Substitutions in a nanobody designed against glutamate racemase

The target was glutamate racemase from an unclassified Veillonella.

Target sequence: MTPIQKELPIGVFDSGIGGLSVLSVLAQEFPEEDFIYVGDSANNPVGNRPIEEIEGIATKIAEFLVAQPVKLIVIACNTFSVVALDKLSKQFDVPIVGMAQGIHDALRIKVKQKRKGPLGIMATVATINSHKHMDAVHTLKPHVKVVEQGCKDLAACIEEGHLDDAVLRHCAKEYVQPLVEANVEVAILGCTHYPLVEPILRELAKEQICFVDPAWETSDAVGAILYGEDLEQTSGRKGSIQVCVTSHADRVTSIVQDIFKDTSLEAKLITL

Starting nanobody, numbered sequentially rather than by an antibody scheme: EVQLVESGGGLVQAGGSLRLSCVASGIDLDLFLTAWYRQPPGNERDWVATIKVKKTDYADSVKGRFTVSRDNAKNTLYLQMNSLEPEDTATYYCWDLDSIIWGQGTLVTVSS

Computed backbone of the complex, before any changes:
Amino acid sequence: MTPIQKELPIGVFDSGIGGLSVLSVLAQEFPEEDFIYVGDSANNPVGNRPIEEIEGIATKIAEFLVAQPVKLIVIACNTFSVVALDKLSKQFDVPIVGMAQGIHDALRIKVKQKRKGPLGIMATVATINSHKHMDAVHTLKPHVKVVEQGCKDLAACIEEGHLDDAVLRHCAKEYVQPLVEANVEVAILGCTHYPLVEPILRELAKEQICFVDPAWETSDAVGAILYGEDLEQTSGRKGSIQVCVTSHADRVTSIVQDIFKDTSLEAKLITL
Amino acid sequence: EVQLVESGGGLVQAGGSLRLSCVASGIDLDLFLTAWYRQPPGNERDWVATIKVKKTDYADSVKGRFTVSRDNAKNTLYLQMNSLEPEDTATYYCWDLDSIIWGQGTLVTVSS
Repeated sequence: MTPIQKELPIGVFDSGIGGLSVLSVLAQEFPEEDFIYVGDSANNPVGNRPIEEIEGIATKIAEFLVAQPVKLIVIACNTFSVVALDKLSKQFDVPIVGMAQGIHDALRIKVKQKRKGPLGIMATVATINSHKHMDAVHTLKPHVKVVEQGCKDLAACIEEGHLDDAVLRHCAKEYVQPLVEANVEVAILGCTHYPLVEPILRELAKEQICFVDPAWETSDAVGAILYGEDLEQTSGRKGSIQVCVTSHADRVTSIVQDIFKDTSLEAKLITL
Repeated sequence: EVQLVESGGGLVQAGGSLRLSCVASGIDLDLFLTAWYRQPPGNERDWVATIKVKKTDYADSVKGRFTVSRDNAKNTLYLQMNSLEPEDTATYYCWDLDSIIWGQGTLVTVSS
């Protein structure tokens, strides 16, 4: 691997602002790495589109990132990860990493914190209906009870910028309360939007539930690739974050500044 | 095709030691999160230890007694088990983060 390739940024993408939760974890875990984030907000939402259309959208974003260039792409979206990871990995030479499911961390937390109740899964209705998280849990623990909660409106509510207000609390309560009533003590956040509001979810659960963000497992996979491909940044300097969106740049700028507590960050409007 | 093969189990008296091995093929262990799980008789598999590129973590019941390590040249994951107790009796499995495939496991029996 040439020294020039190590110096390239990591590309991170999502259909909207949800992937900023993943970017936040990555920036925390890899403080010397440079990041380019793309939120294709002009095509949001993507979850209800035909598979071929979702693949096409993801391909255009990956083409943009490769042209910057980047040394690694992280698909910071559960839907894009499920639908497009295999196609993009075959099409592009750069390493591409999708979202982890958070199962390993959830089971470790249950052991370390002695949390006995059923395992909760909060995700979009489409993700819940796939049963991918439940099936993966049952591969490891076939008798563990899993409580699946489809959160019809939660991602959209967060995408509109409701991060800590009465609108969010009203929306989220509908989805948290059934988990509390089922005695869930550990729940996986199976949508990248949900960690953005994790403190509110914890409040609504009256601290009964430890919420697991799969971005941490995803960051472990990223770290493994950076090490194994000799791509780790060695500058010794704090890395940079560049945020690009295809619509609503002013609103996204406010959200980015709040998430990163950095008023110098701005979302740049781009065309794909 | 991904294949994981565990070995090194056996019968040991309490206080004894064993070293388990997990040889991988079809996957490069140094690129992914790997872990040890164990299944006590009549029970489900439980997490034991995790090794990441730069970090290790352990279940409280084995911390200080078990050590996970990796030999990248041999594509092999190890679990060094010291000060074994009867409660450590289980079939031990290795696991990769993105793999759905378990190996056959290796049985450890700790007698008092």

All structures and effects described here were predicted computationally, and none was measured in an experiment.

1. L31F+D57I ranked lower than the starting design, which served as the first parent. In that design, Leu31 of CDR1 lay against the target's Gly228, and Asp57 of CDR2 formed salt bridges with the target's Arg108 and Lys112. The mutant could not be placed reliably on the target. Isoleucine cannot pair with either positive charge, which offered one explanation, although the bulkier ring at position 31 may also have contributed.

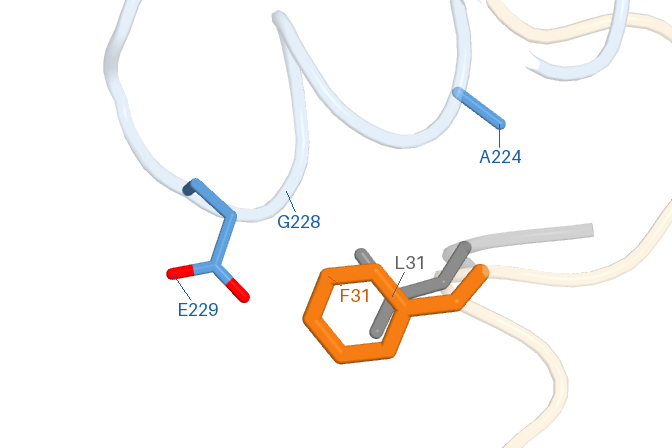
The L31F substitution near the target's Ala224, Gly228 and Glu229, with the old side chain in gray, the new one in orange and target residues in blue. Dashes in these pictures mark polar contacts in a single prediction; only those that persist from model to model count as bonds in the text.

2. The single substitution L33Y underperformed the parent in silico. Leu33, in CDR1, had no consistent contact with the target at this stage, yet the tyrosine mutant lacked a well-defined binding mode. No lost interaction accounted for this. The larger, more polar side chain may have fitted poorly into the space that leucine occupied.

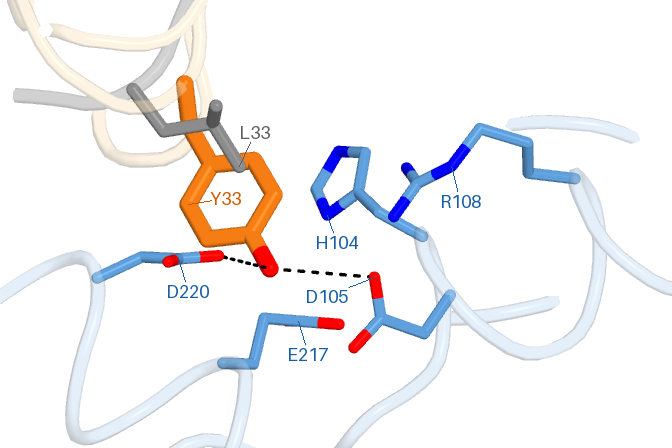
L33Y with the target's His104, Asp105, Arg108, Glu217 and Asp220.

3. By the model, K55Y+I100V was less likely to bind than the parent. Lys55 of CDR2 had formed a salt bridge with the target's Glu29, whereas Ile100 of CDR3 only grazed the target's Thr139. The mutant's position on the target was uncertain. Removing a charge pair seemed a greater disturbance than trimming a methyl group from a marginal contact, but the two substitutions were not tested separately.

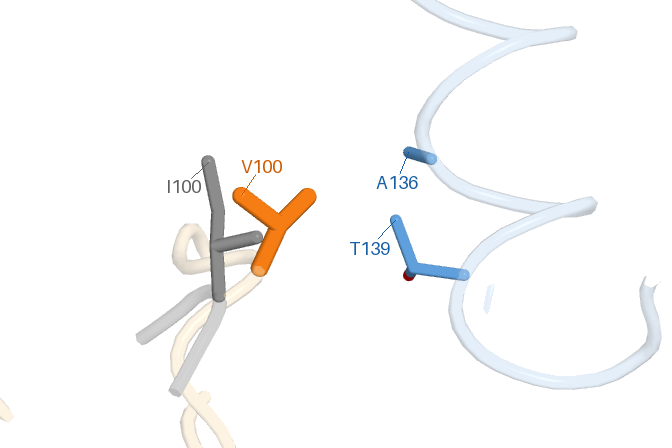
I100V beside the target's Ala136 and Thr139.

4. V53F ranked below the parent. Val53 of CDR2 rested against Ala224 and Tyr227, which lie about one turn apart on a target helix, and with phenylalanine in its place no dependable complex was predicted. Both side chains are hydrophobic, so the difficulty was probably one of size or shape. A compact valine can sit close to a helix where an aromatic ring might hold the surfaces apart.

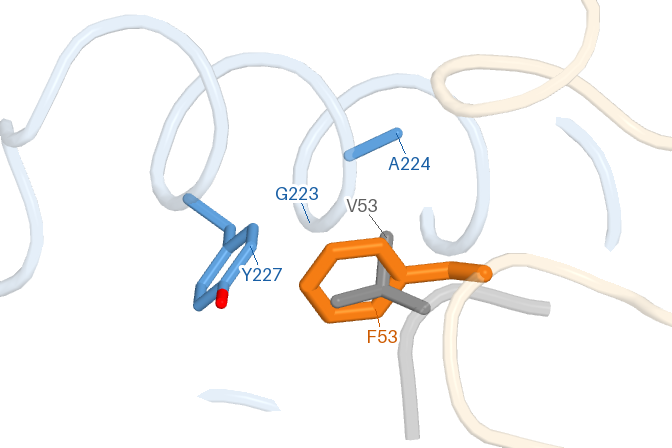
V53F with the target's Gly223, Ala224 and Tyr227.

5. The two CDR1 substitutions D30F+A35R gave a mutant that underperformed in silico. The binder's Asp30 had made only glancing contact with the target's Ala224, as had Ala35 with the target's His104. Such light contacts did little to explain why the mutant had no settled orientation. A long, charged arginine may have crowded the region around His104, though the loss of the aspartate could also have mattered.

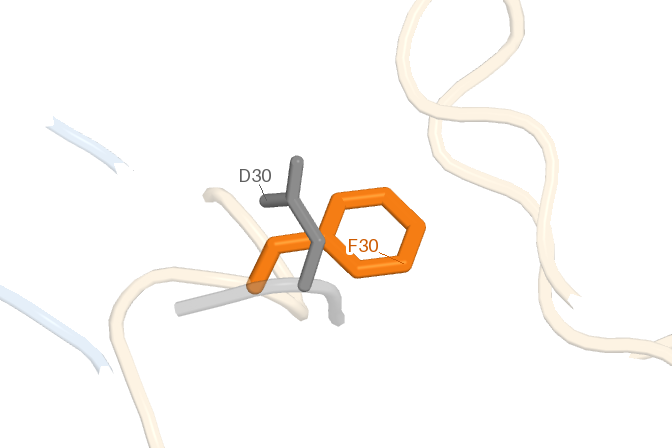
D30F, with no target residue close enough to be drawn.

6. L31M+T50D ranked about level with the parent, which was retained. The binder's Leu31 had touched the target's Gly228, whereas Met31 merely brushed Ala224. In CDR2, Thr50 had hydrogen-bonded to the target's His104, and Asp50 instead formed a salt bridge with Arg108. The binder also shifted on the target. The new charge pair may have compensated for the contacts given up, leaving a different arrangement with no net predicted gain.

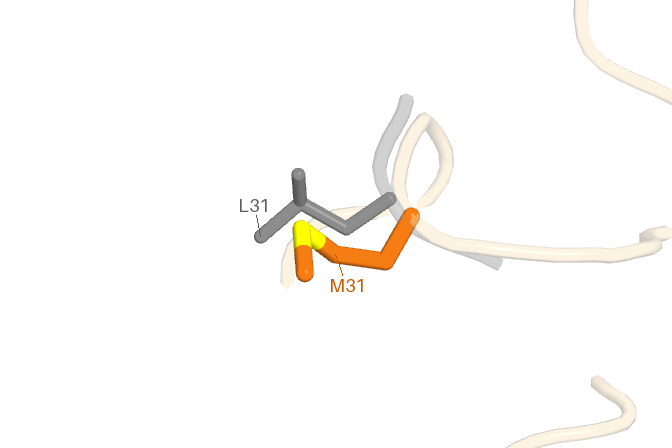
L31M, with the old binder laid onto the new pose and no target residue close enough to be drawn.

7. With L33N+T50N, the nanobody was less likely to bind, according to the model, and its placement became unreliable. The binder's Leu33 had no regular target partner, while Thr50 supplied a hydrogen bond to the target's His104. Asparagine can form hydrogen bonds, but it differs from threonine in geometry and lacks the charge that let aspartate pair with the target's Arg108. It also made position 33 polar, so either substitution could have been responsible.

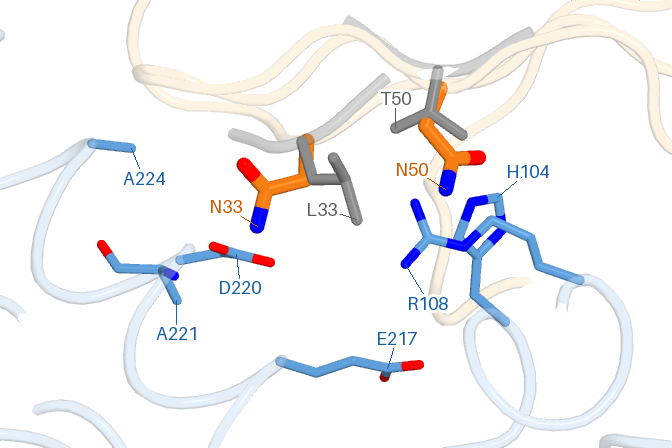
L33N+T50N laid onto the parent's pose, with target residues including His104, Arg108, Asp220 and Ala224.

8. D57A ranked lower than the parent. Alanine removed the carboxylate through which the binder's Asp57 engaged the target's Arg108 and Lys112, and the model no longer found a convincing complex. Because this substitution stood alone and added no bulk, it suggested that the charge pairing itself was important. The same loss could have been enough to explain the first mutant.

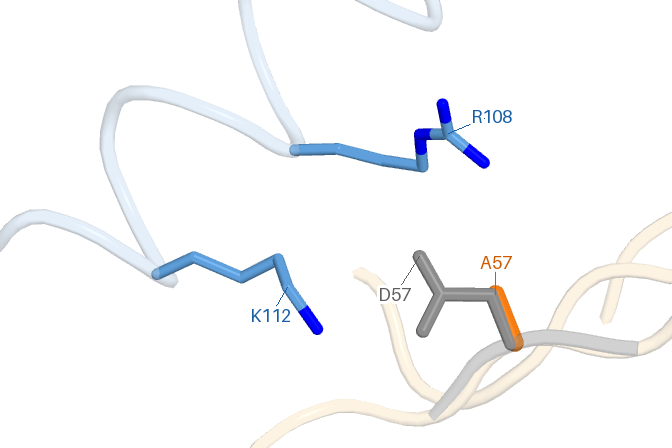
D57A laid onto the parent's pose, with the target's Arg108 and Lys112.

9. T34M outperformed the parent in silico by a wide margin and became the new parent. Neither threonine nor methionine at this CDR1 position maintained contact with the target, but the neighbouring residues changed their roles. The binder's Leu31 left the target's Gly228, and Phe32 came to lie against Ala224, Tyr227 and Gly228. The benefit therefore appeared to be indirect. Methionine may have favoured a loop conformation that presented the aromatic ring to the helix, where the small alanine and glycine leave room for a close approach.

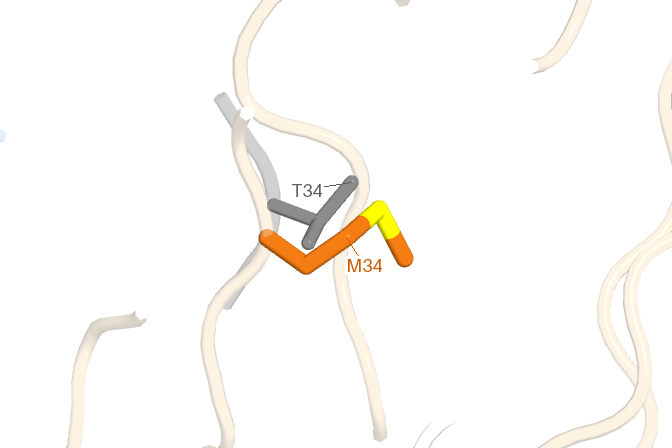
T34M, with no target residue close enough to be drawn.

10. K54Y+Y58T, both in CDR2, ranked far below the new parent. The binder's Lys54 had formed a salt bridge with Glu232 in a target loop, and Tyr58 had been in slight contact with the target's Lys112. No trustworthy binding mode emerged for the mutant. Loss of the positive charge facing Glu232 was a plausible cause, although Tyr58 might also have supported the shape of the binder.

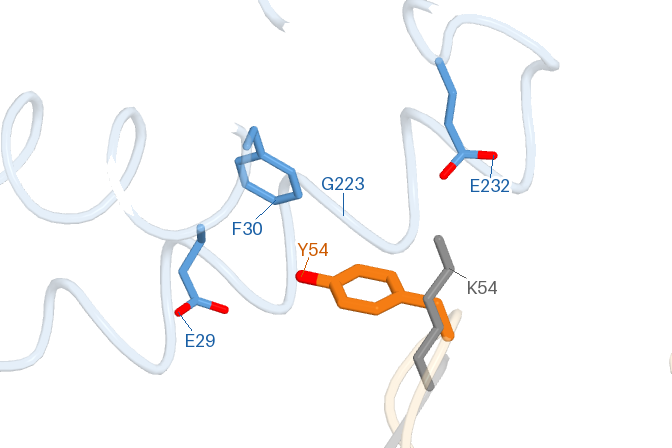
K54Y with the target's Glu29, Phe30, Gly223 and Glu232.

11. The model rated F32Y+T50N much less likely to bind than the parent and could not orient it with confidence. The binder's Phe32 had covered the target's Ala224, Tyr227 and Gly228, while Thr50 both hydrogen-bonded to and rested against His104. Tyrosine preserved the aromatic ring, whereas asparagine replaced both the hydroxyl and the methyl group of threonine. T50N had now appeared in two lower-ranked mutants, which cast suspicion on it without isolating its effect.

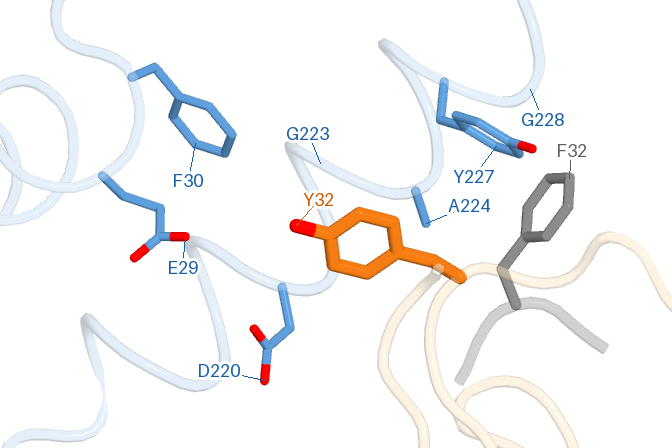
F32Y with target residues including Asp220, Ala224, Tyr227 and Gly228.

12. L33I+L97F underperformed severely in silico. In this parent, the binder's Leu33 lay against the target's Asp220 and Ala224, and Leu97 of CDR3 against His104. The mutant had no well-supported position on the target. Both substitutions remained hydrophobic, but isoleucine branches closer to the backbone and phenylalanine is larger and more rigid. One or both sites may therefore have depended on the particular shape of leucine.

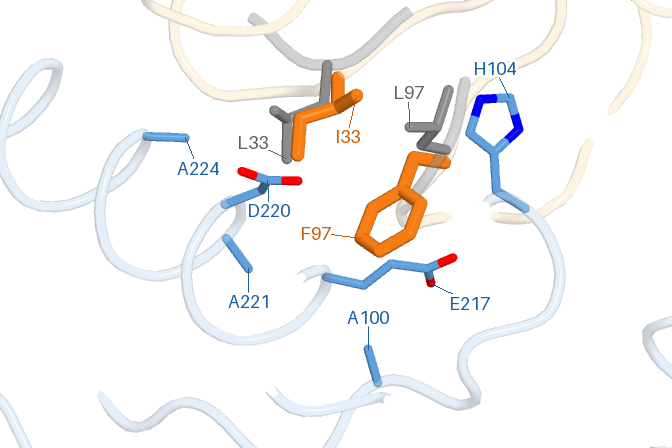
L33I+L97F with target residues including His104, Asp220 and Ala224.

13. D28S+F32Y ranked higher than the parent, and both substitutions were carried forward. Position 28 of CDR1 had no persistent target contact as either aspartate or serine. The binder's Tyr32 met the same target residues as phenylalanine had, namely Ala224, Tyr227 and Gly228. The contacts thus did not explain the gain, and it could not be assigned to either substitution. Tyrosine was evidently acceptable here, which pointed further towards T50N as the liability in the eleventh mutant.

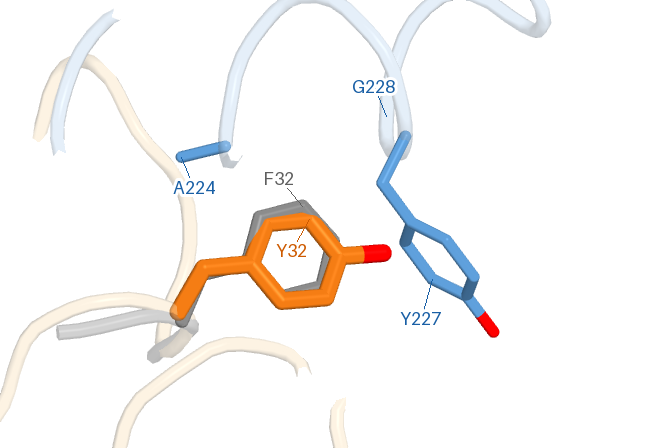
F32Y with the target's Ala224, Tyr227 and Gly228.

14. The CDR3 mutant S99R+I100K was more likely to bind, by the model, and replaced the parent. The binder's Arg99, like the serine before it, had no lasting target partner. Ile100 had only skimmed the target's Gln101, whereas Lys100 hydrogen-bonded to it, as suits a long, flexible donor facing an amide. In the framework, Trp102 gained a hydrogen bond to the backbone of the target's Thr139, and Glu44 lost one to the backbone of His143. The new bonds may have outweighed that loss, although the share of each substitution was unresolved.

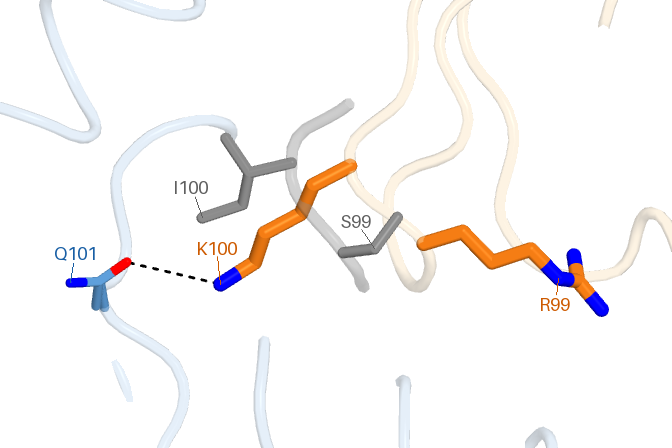
S99R+I100K with the target's Gln101.

15. K54R left the ranking essentially unchanged and was not adopted. The binder's Arg54 preserved the salt bridge that lysine had made with the target's Glu232 and added contact with Tyr227. Together with the earlier mutant carrying tyrosine here, this suggested that the positive charge mattered more than which basic residue supplied it.

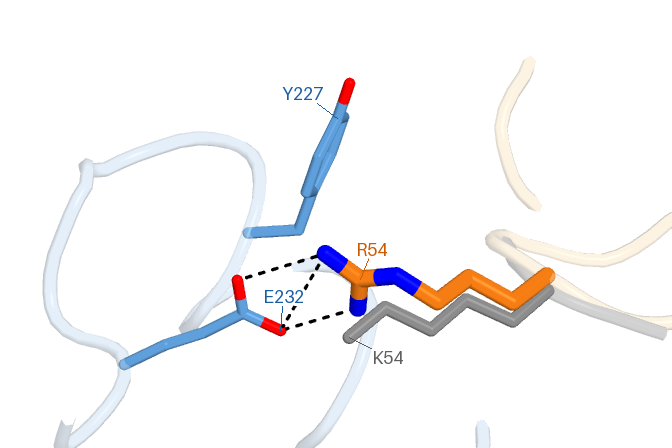
K54R with the target's Tyr227 and Glu232.

16. D98Q performed on a par with the parent in silico, so Asp98 was kept. This CDR3 aspartate had no stable target contact, and glutamine reached only far enough to graze the target's Ala224. The binder's Trp95 also gained contact with the target's Thr139. These additions brought no evident benefit, and the charge at position 98 appeared dispensable.

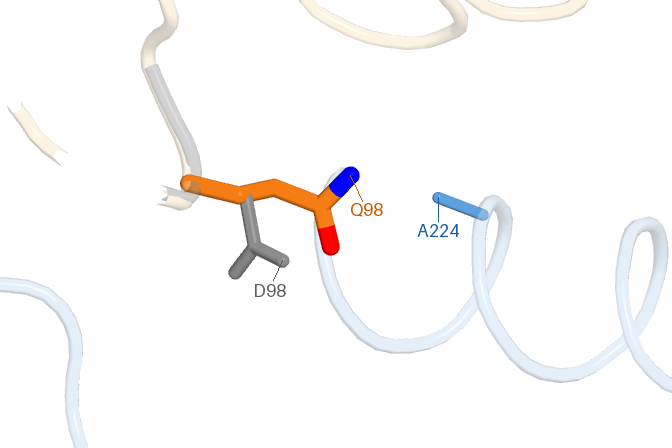
D98Q with the target's Ala224.

17. D57A, now made in the parent carrying the accumulated substitutions, ranked much lower. The binder's Asp57 had still formed salt bridges with the target's Arg108 and Lys112, and it also lay closely against Lys112. With alanine, the predicted complex was again unreliable. The gains from CDR1 and CDR3 had apparently not relieved the dependence on this acidic side chain.

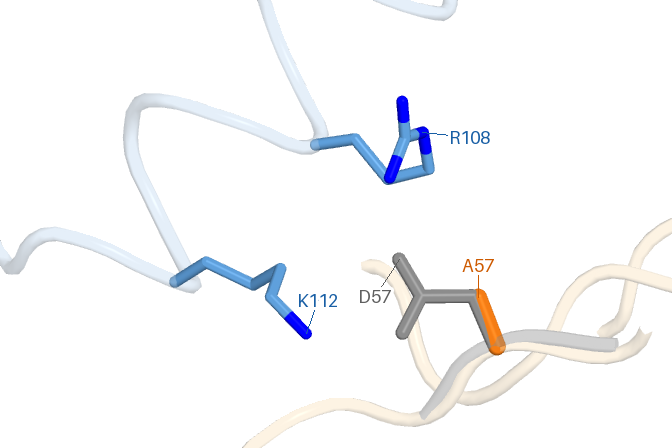
D57A laid onto the parent's pose, with the target's Arg108 and Lys112.

The best design overall was the fourteenth mutant, which carried D28S+F32Y+T34M+S99R+I100K relative to the start. It ranked far above the starting nanobody, and its interface was predicted with confidence.

Final sequence: EVQLVESGGGLVQAGGSLRLSCVASGISLDLYLMAWYRQPPGNERDWVATIKVKKTDYADSVKGRFTVSRDNAKNTLYLQMNSLEPEDTATYYCWDLDRKIWGQGTLVTVSS

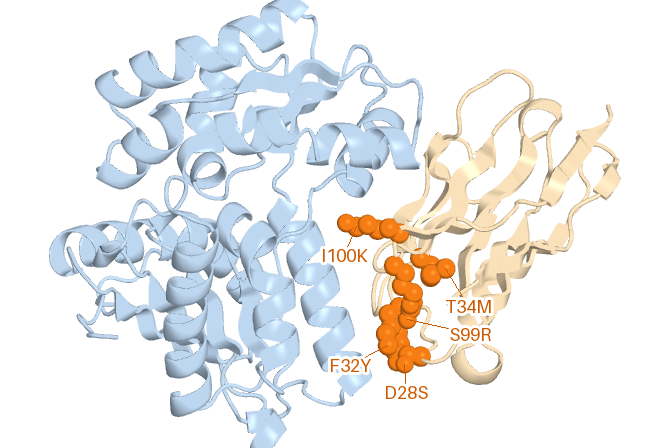
The whole final complex, with the target in pale blue, the binder in pale orange and the side chains that differ from the start as orange spheres.

Taken together, the predictions favoured a binder that matched the target's charges and fitted closely against its helices. The clearest preference was for an acidic residue at binder position 57, facing the target's Arg108 and Lys112. Elsewhere in CDR2, Lys52, Lys54 and Lys55 paired with the target's Asp220, Glu232 and Glu29, respectively, and arginine served equally well at 54. The target helix bearing Ala224, Tyr227 and Gly228 accommodated an aromatic ring at 32, leucine at 33 and a compact valine at 53. Methionine at 34 gave the one large gain, probably by repositioning CDR1.

The target's His104 was met by the binder's Tyr37, Thr50 and Leu97, and Gln101 by the hydrogen bond donor Lys100. Further contacts came from residues that were never varied. The binder's Trp47 lay against the target's Arg108, Val111 and Lys112, its Trp95 and Trp102 against Leu140, and its residues 44 to 46 made polar contacts with Lys141 and His143.

The predictions argued most directly against removing the charge at binder position 57 or placing a bulky aromatic residue at 53 or 33. Asparagine at 50, other replacements of Leu33, phenylalanine at 97 and loss of the basic residues at 54 or 55 also appeared unfavourable, although each was seen only alongside a second substitution.